Researcher: The target is an ArsR family transcriptional regulator from the Asgard group, possibly just one domain of it.

Target sequence: MNKNGTWKVTPLKSCILAILEKRGGVIIENDLENSLRDMYGDFSESELNKALMTLENQGLVHVGWISKTKRRIQAMTKDMHFLAVGED

Starting nanobody, numbered sequentially along the chain: QVQLQESGGGLVQAGGSLRLSCTTSGLTFRIVEMSWFRQAPGEEREFVGAIIPSYNFTDYADSVKGRFTISRDNAKNTFYLQMNSLKTEDTAVYYCAALDSSSSRFSLKDGYWGQGTQVTVSS

Predicted structure:
């Protein structure tokens, strides 16, 4: 009958890649999470970790640590030119 | 003003195939994501599949994996949804949606949507 009014969204993996594309291929974890809340909605840390692991296993991203608590997510496209300056 | 137009819907018997098109016009920035959604009567709009052209990445809902394929034409203004091995459960209005590179926001609620094309699969 009446369904929840929540709009179904694209999968979390697709949202991560779209955000990376708009951010020039690099994003720190806090900014990714904020953008995902806007684009995707609620998600658990487990869901985010699984999505990132899947994308990294597919060779599409690299997940590195910039501190003990912050990750940096970087696109791994064939034609990707990494920006050294100005990208979050 | 960007507009999306779906076409190719119709009536088809179960096991058959259809190819939907999503044509964009008024586009001034590159497409970051093109997605297909569908909505059956009384149901929420559900994700079908997406393409992220910069990564040559496609993803699909589990219910359509192996049967549906998203592609784009070389002109980059038309995307396709090839639907094979159709089931009665695939009956729905199908929508294309796009997110371009110009916006600082990433929500498809703020993206561009077509008006939909009906697909009806009879047994």
């Amino acid at each position: 009958m009446n369904k929840n009014g929540t709009w179904k969204v694209t999968p979390l993996k697709s949202c991560i890649l779209a955000i990376l594309e708009k951010r020039g291929g690099v994003i720190i974890e806090n900014d990714l999470e904020n953008s995902l809340r806007d684009m995707y909605g609620d998600f658990s840390e487990s869901e985010l970790n699984k999505a990132l692991m899947t994308l990294e296993n597919q060779g599409l991203v690299h997940v590195g640590w910039i501190s003990k608590t912050k990750r940096r997510i970087q696109a791994m496209t064939k034609d990707m030119h990494f920006l050294a300056v100005g990208e979050d | 003003q960007v507009q999306l137009q779906e076409s190719g819907g119709g009536l088809v018997q179960a096991g058959g195939s259809l190819r939907l098109s999503c044509t964009t016009s008024g586009l001034t920035f590159r497409i970051v994501e093109m997605s297909w959604f569908r909505q059956a009567p009384g149901e929420e709009r559900e994700f079908v599949g997406a393409i992220i052209p910069s990564y040559n990445f496609t993803d699909y809902a589990d219910s359509v994996k192996g049967r549906f394929t998203i592609s784009r034409d070389n002109a980059k203004n038309t995307f396709y949804l090839q639907m094979n091995s159709l089931k009665t459960e695939d009956t729905a209005v199908y929508y294309c949606a796009a997110l371009d590179s110009s916006s600082s926001r990433f929500s498809l609620k703020d993206g561009y949507w077509g008006q939909g094309t009906q697909v009806t699969v009879s047994s």

Modeller: Every structure and outcome here is a computed prediction, untested by experiment.

Researcher: The first step changes the binder's tyrosine 55 to asparagine and phenylalanine 106 to valine. Is that a downgrade?

Modeller: Yes, a predicted downgrade. Tyr55 in CDR2 rests on target Leu17, Ala75 and Thr77, and Phe106 in CDR3 on target Ile19, Lys22 and Met39. With both rings gone, no reliable placement emerges, and either loss could be responsible.

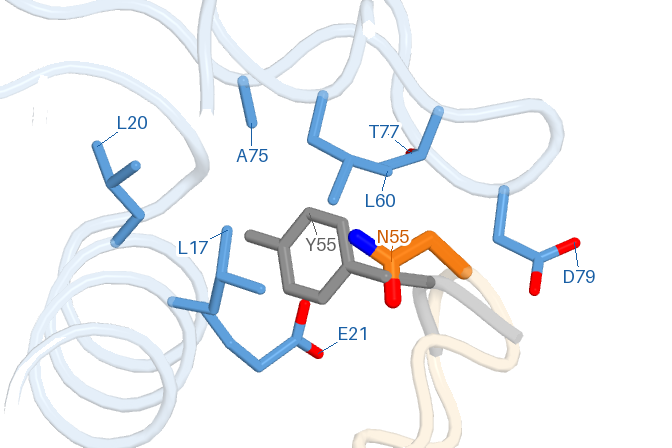
Tyrosine 55 to asparagine near target Leu17, Ala75 and Thr77, with the old side chain gray, the new one orange and target residues blue. In every panel, a dashed line is a polar contact in that particular model; the text follows the consensus of the predictions, so the two can differ.

Researcher: Good or bad for binding: valine 32 to glutamate with serine 101 to threonine?

Modeller: Bad, as modelled. Val32 in CDR1 sits against target Ala18, Glu21 and Lys22, while Ser101 only grazes that lysine. The variant's position is uncertain, though an acid beside target Glu21 plausibly hurts.

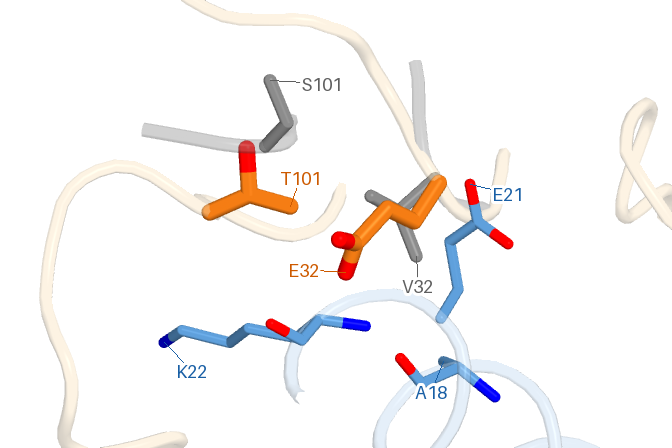
Valine 32 to glutamate and serine 101 to threonine, with target Ala18, Glu21 and Lys22.

Researcher: What is the expected effect of serine 104 to alanine?

Modeller: Essentially none is expected. This CDR3 serine has no stable contact, and alanine merely brushes target Lys22.

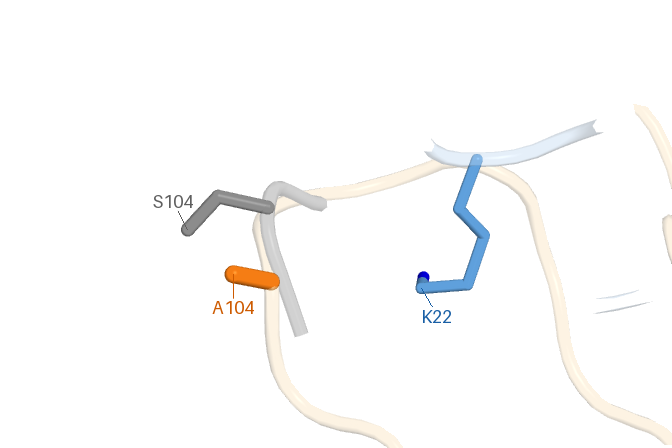
Serine 104 to alanine, with target Lys22.

Researcher: Does valine 32 to isoleucine with glutamate 33 to leucine outperform the best design so far?

Modeller: It does, by a large predicted margin, and both edits are kept. Ile32 meets the same three residues as valine. Leu33 trades a hydrogen bond to target Thr10 for light contact with target Thr10, Ala18 and Met39. Binder Ile52 also reaches target Ser14, and binder Ser101 makes a backbone hydrogen bond with target Lys22. A more hydrophobic CDR1 probably suits this helix, but neither edit can take sole credit.

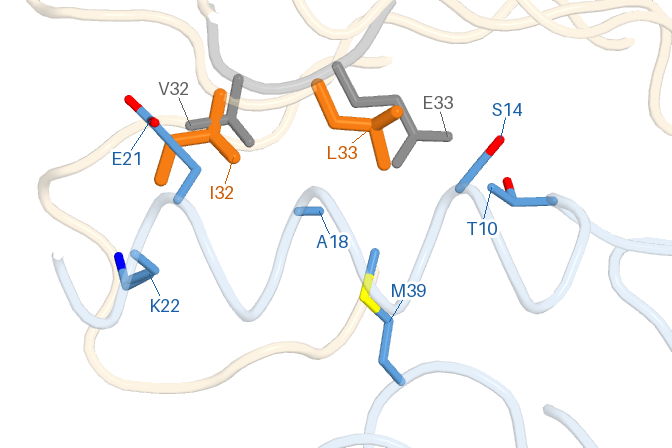
Valine 32 to isoleucine and glutamate 33 to leucine, with target Thr10, Ala18, Glu21, Lys22 and Met39.

Researcher: Does serine 54 to arginine give better affinity?

Modeller: No, poorer predicted affinity. In CDR2, serine's hydrogen bond to target Glu21 becomes packing and a salt bridge. That looks attractive, so the contacts leave the loss unexplained.

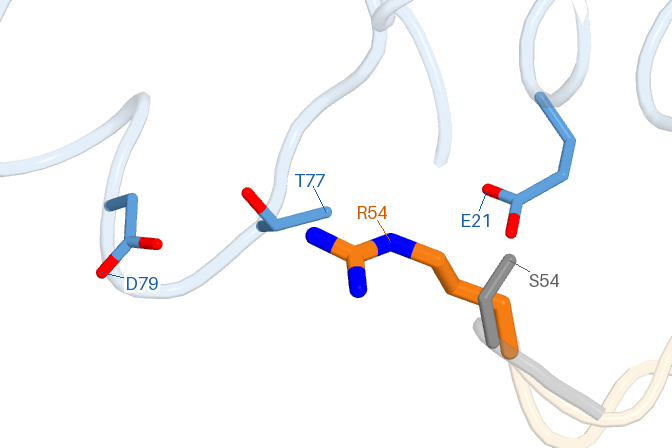
Serine 54 to arginine, with target Glu21, Thr77 and Asp79.

Researcher: Is arginine 30 to tyrosine with phenylalanine 106 to methionine a downgrade?

Modeller: No, a lateral move in the prediction, and it is not kept. Tyr30 replaces a salt bridge to target Glu21 with a hydrogen bond and packing. Met106 covers the same residues as phenylalanine, suggesting another large hydrophobic side chain can serve.

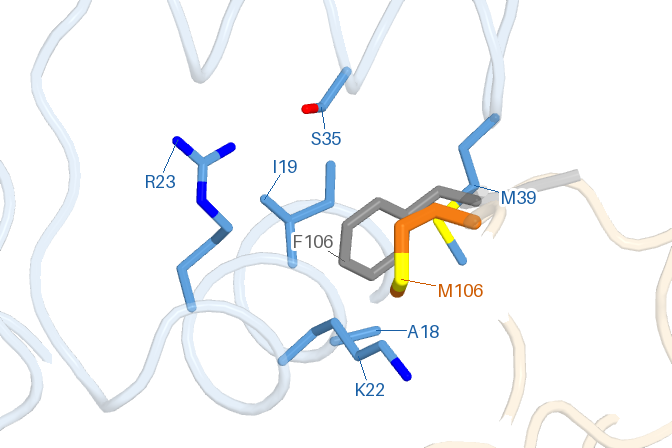
Phenylalanine 106 to methionine, with target Ile19, Lys22 and Met39.

Researcher: Good or bad: proline 53 to tyrosine?

Modeller: Predicted to be very bad. Neither residue steadily touches the target, but binder Ile52 loses target Ala18 and binder Phe57 loses target Ser14. Proline's rigid ring may hold CDR2 in shape.

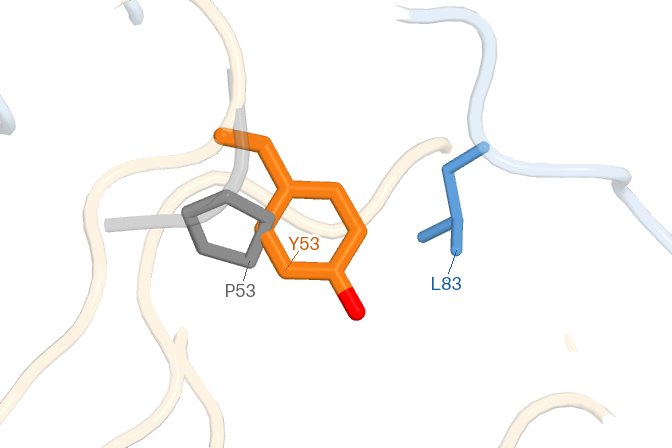
Proline 53 to tyrosine, with target Leu83.

Researcher: What should isoleucine 32 to histidine do?

Modeller: It is expected to diminish binding greatly, with no dependable binding position found. A polar ring probably fits poorly where isoleucine nestles among target Ala18, Glu21 and Lys22.

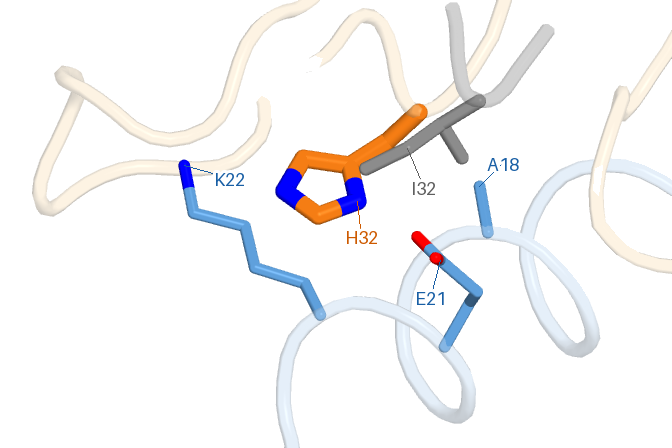
Isoleucine 32 to histidine, with target Ala18, Glu21 and Lys22.

Researcher: Does isoleucine 32 to glutamate with aspartate 100 to valine beat the best design so far?

Modeller: No, it is predicted to underperform badly. Glu32 forms a salt bridge with target Lys22, but leaves target Ala18 and lies near the like charge of target Glu21. Val100 turns a faint contact with that lysine into a backbone hydrogen bond, while binder Ser101 loses its own. I suspect Glu32, given the other polar replacements there.

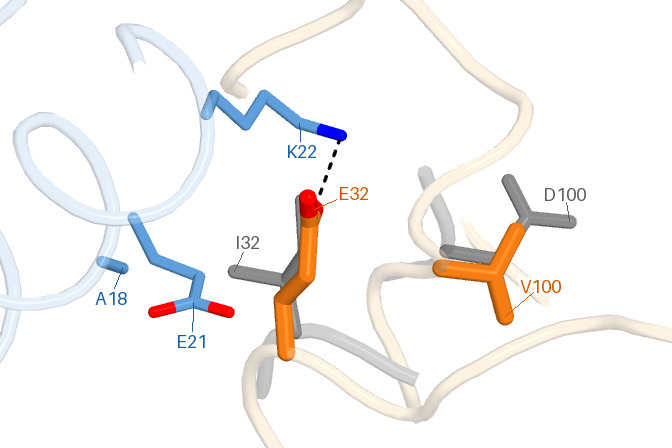
Isoleucine 32 to glutamate and aspartate 100 to valine, with target Ala18, Glu21 and Lys22.

Researcher: Does leucine 33 to tryptophan improve affinity?

Modeller: No, computed affinity is far poorer, and the complex cannot be placed with confidence. Leucine only skims target Thr10, Ala18 and Met39, but the gap may be too small for tryptophan.

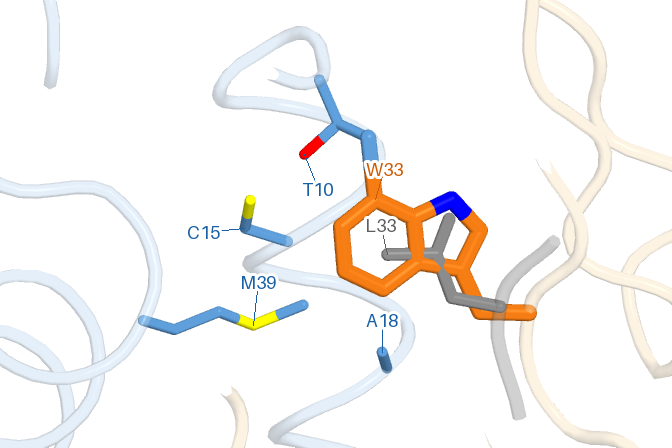
Leucine 33 to tryptophan, with target Thr10, Ala18 and Met39.

Researcher: Is serine 54 to proline with leucine 108 to glycine a step down?

Modeller: No, it is predicted to be about level, and is set aside. Pro54 leans on target Glu21 instead of hydrogen bonding, and Gly108 grazes target Asp38 where leucine had no steady partner. The binder shifts, gaining some contacts and losing others.

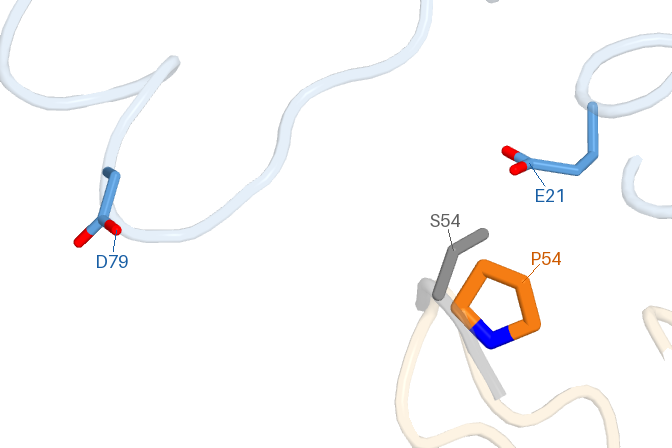
Serine 54 to proline, with target Glu21 and Asp79.

Researcher: Good or bad: tyrosine 55 to phenylalanine?

Modeller: Good, according to the prediction, and it carries forward. The ring keeps target Leu17 and Ala75, exchanging target Glu21 and Thr77 for Leu60. Shedding the hydroxyl seems to let it settle into a more hydrophobic spot. Binder Leu33 also firms up against target Thr10.

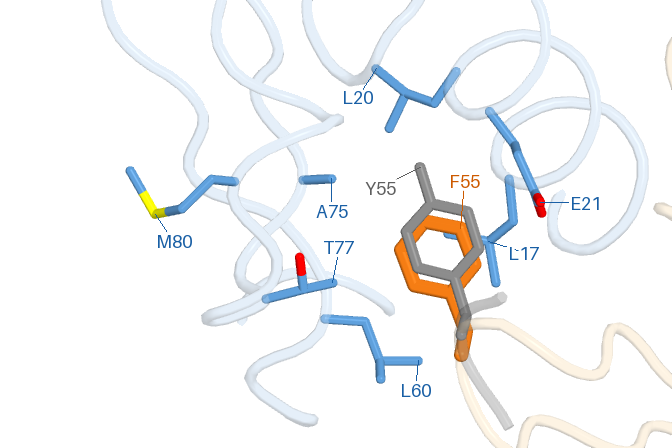
Tyrosine 55 to phenylalanine, with target Leu17, Glu21, Leu60, Ala75 and Thr77.

Researcher: What do you expect from phenylalanine 55 to tryptophan with phenylalanine 57 to histidine?

Modeller: Weaker predicted binding. Trp55 adds target Leu20, Met80 and a hydrogen bond to the backbone of target Leu17. But Phe57 spans target Lys13, Ser14, Leu17, Leu55 and Leu60, and histidine retains only Leu17. That loss may outweigh anything tryptophan offers.

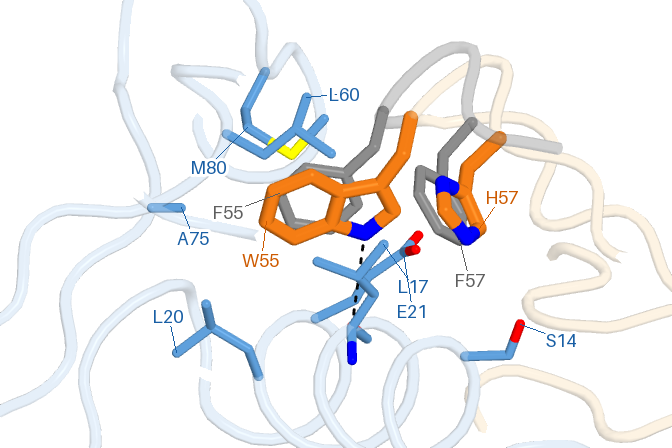
Phenylalanine 55 to tryptophan and phenylalanine 57 to histidine, with target Ser14, Leu17, Leu20, Leu60 and Met80.

Researcher: Does phenylalanine 55 to leucine with serine 104 to leucine come out ahead?

Modeller: No, it falls behind in the prediction. The binder's Leu55 keeps target Leu17 but misses Leu60 and Ala75, while Leu104 brushes target Lys22 just as serine does. The missing ring is the likelier cause.

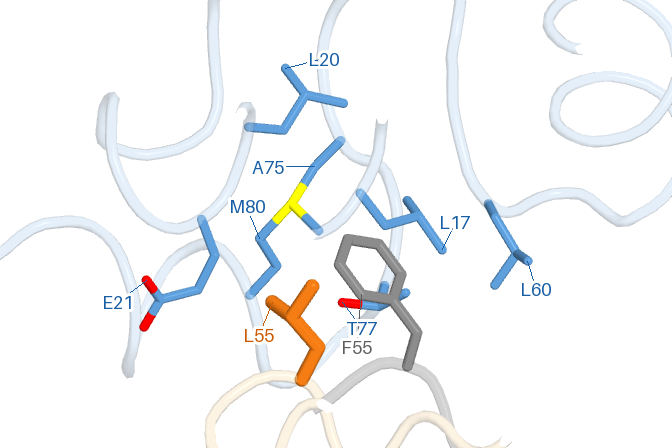
Phenylalanine 55 to leucine, with target Leu17, Leu60 and Ala75.

Researcher: Does leucine 33 to serine with arginine 105 to histidine raise affinity?

Modeller: No, modelled affinity drops. Ser33 gives up leucine's packing on target Thr10, and His105 loses arginine's slight touch on target Asp38. Serine may be too small and polar, though the edits cannot be separated.

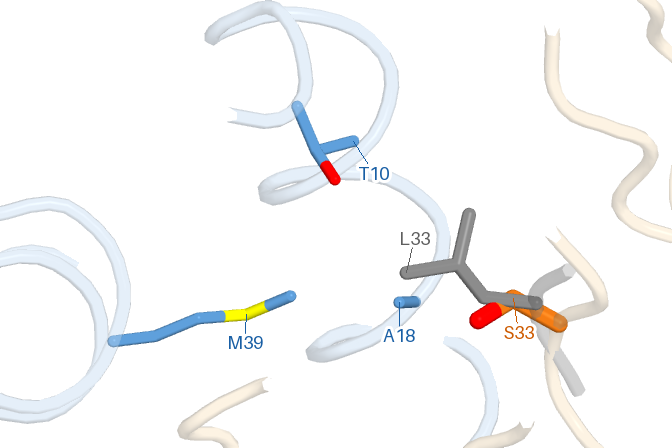
Leucine 33 to serine, with target Thr10, Ala18 and Met39.

Researcher: Is serine 107 to lysine with aspartate 110 to tyrosine a downgrade?

Modeller: No, a predicted upgrade, and both stay. Neither original CDR3 residue has a stable contact. Tyr110 hydrogen bonds to target Thr10, which binder Leu33 releases, and Lys107 grazes target Lys22. Binder Ser104 gains a backbone hydrogen bond with that lysine, and binder Arg105 meets target Arg23 despite their like charges. The benefit may come from the loop resettling as a whole.

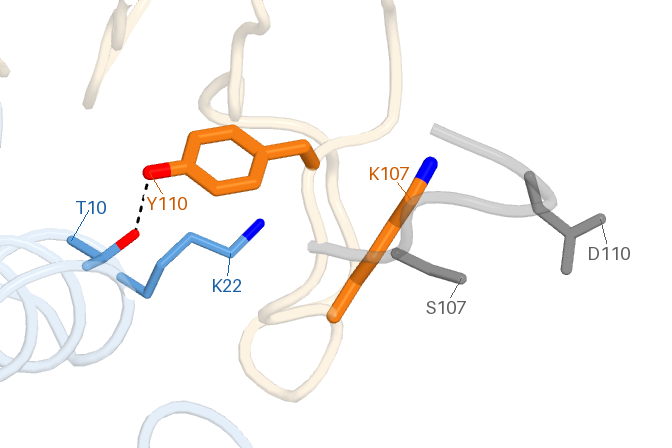
Aspartate 110 to tyrosine and serine 107 to lysine, with target Thr10 and Lys22 and the old binder laid onto the new pose.

Researcher: Good or bad: phenylalanine 55 to isoleucine with serine 104 to glycine?

Modeller: Very bad, as computed. Ile55 keeps target Leu17 but swaps target Leu60, Ala75 and Phe82 for Thr77 and Met80, and binder Arg30 loses its salt bridge. Gly104 preserves the backbone hydrogen bond, so suspicion again falls on removing the ring.

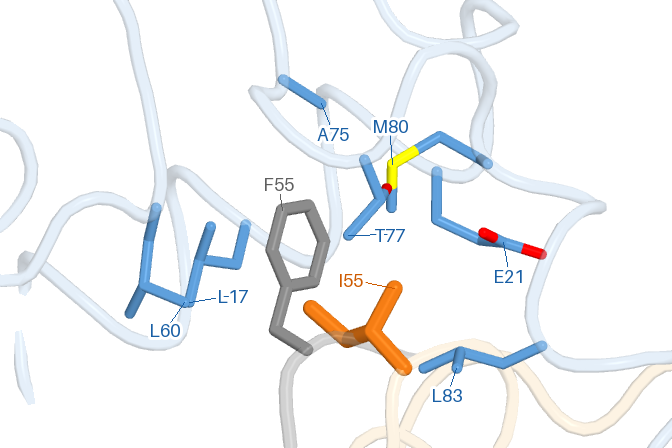
Phenylalanine 55 to isoleucine, with target Leu17, Leu60, Ala75, Thr77 and Met80.

Researcher: Which design is best overall?

Modeller: The one carrying Ile32, Leu33, Phe55, Lys107 and Tyr110. It is predicted to bind far better than the start, with a confidently modelled interface.

Its sequence: QVQLQESGGGLVQAGGSLRLSCTTSGLTFRIILMSWFRQAPGEEREFVGAIIPSFNFTDYADSVKGRFTISRDNAKNTFYLQMNSLKTEDTAVYYCAALDSSSSRFKLKYGYWGQGTQVTVSS

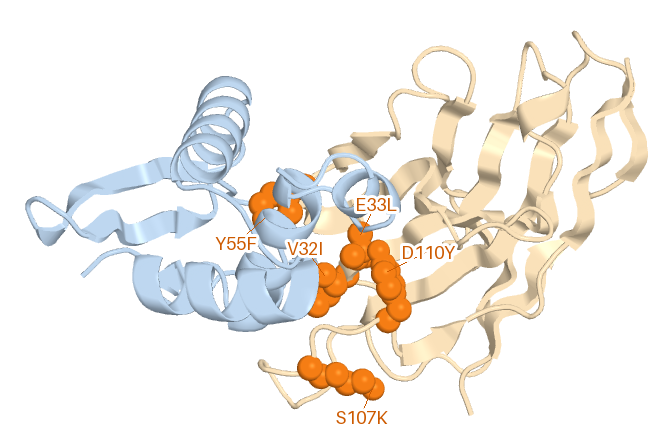
The final complex, with the target pale blue, the binder pale orange and side chains that differ from the start as orange spheres.

Researcher: What does this target want from a binder?

Modeller: The predictions favor hydrophobic cover along the helix carrying target Leu17 and Ala18. That means phenylalanines at binder positions 55 and 57 reaching target Leu17 and Leu60, with Ile52 alongside and medium-sized aliphatic residues at 32 and 33. Around these, binder Arg30 and Ser54 pair with target Glu21, CDR3 makes backbone hydrogen bonds with target Lys22, and binder Tyr110 bonds to target Thr10.

They argue against polar residues at binder position 32, very large or small ones at 33, and losing the ring at 55 or Pro53. An added salt bridge, as with binder Arg54, is no guarantee of better predicted binding.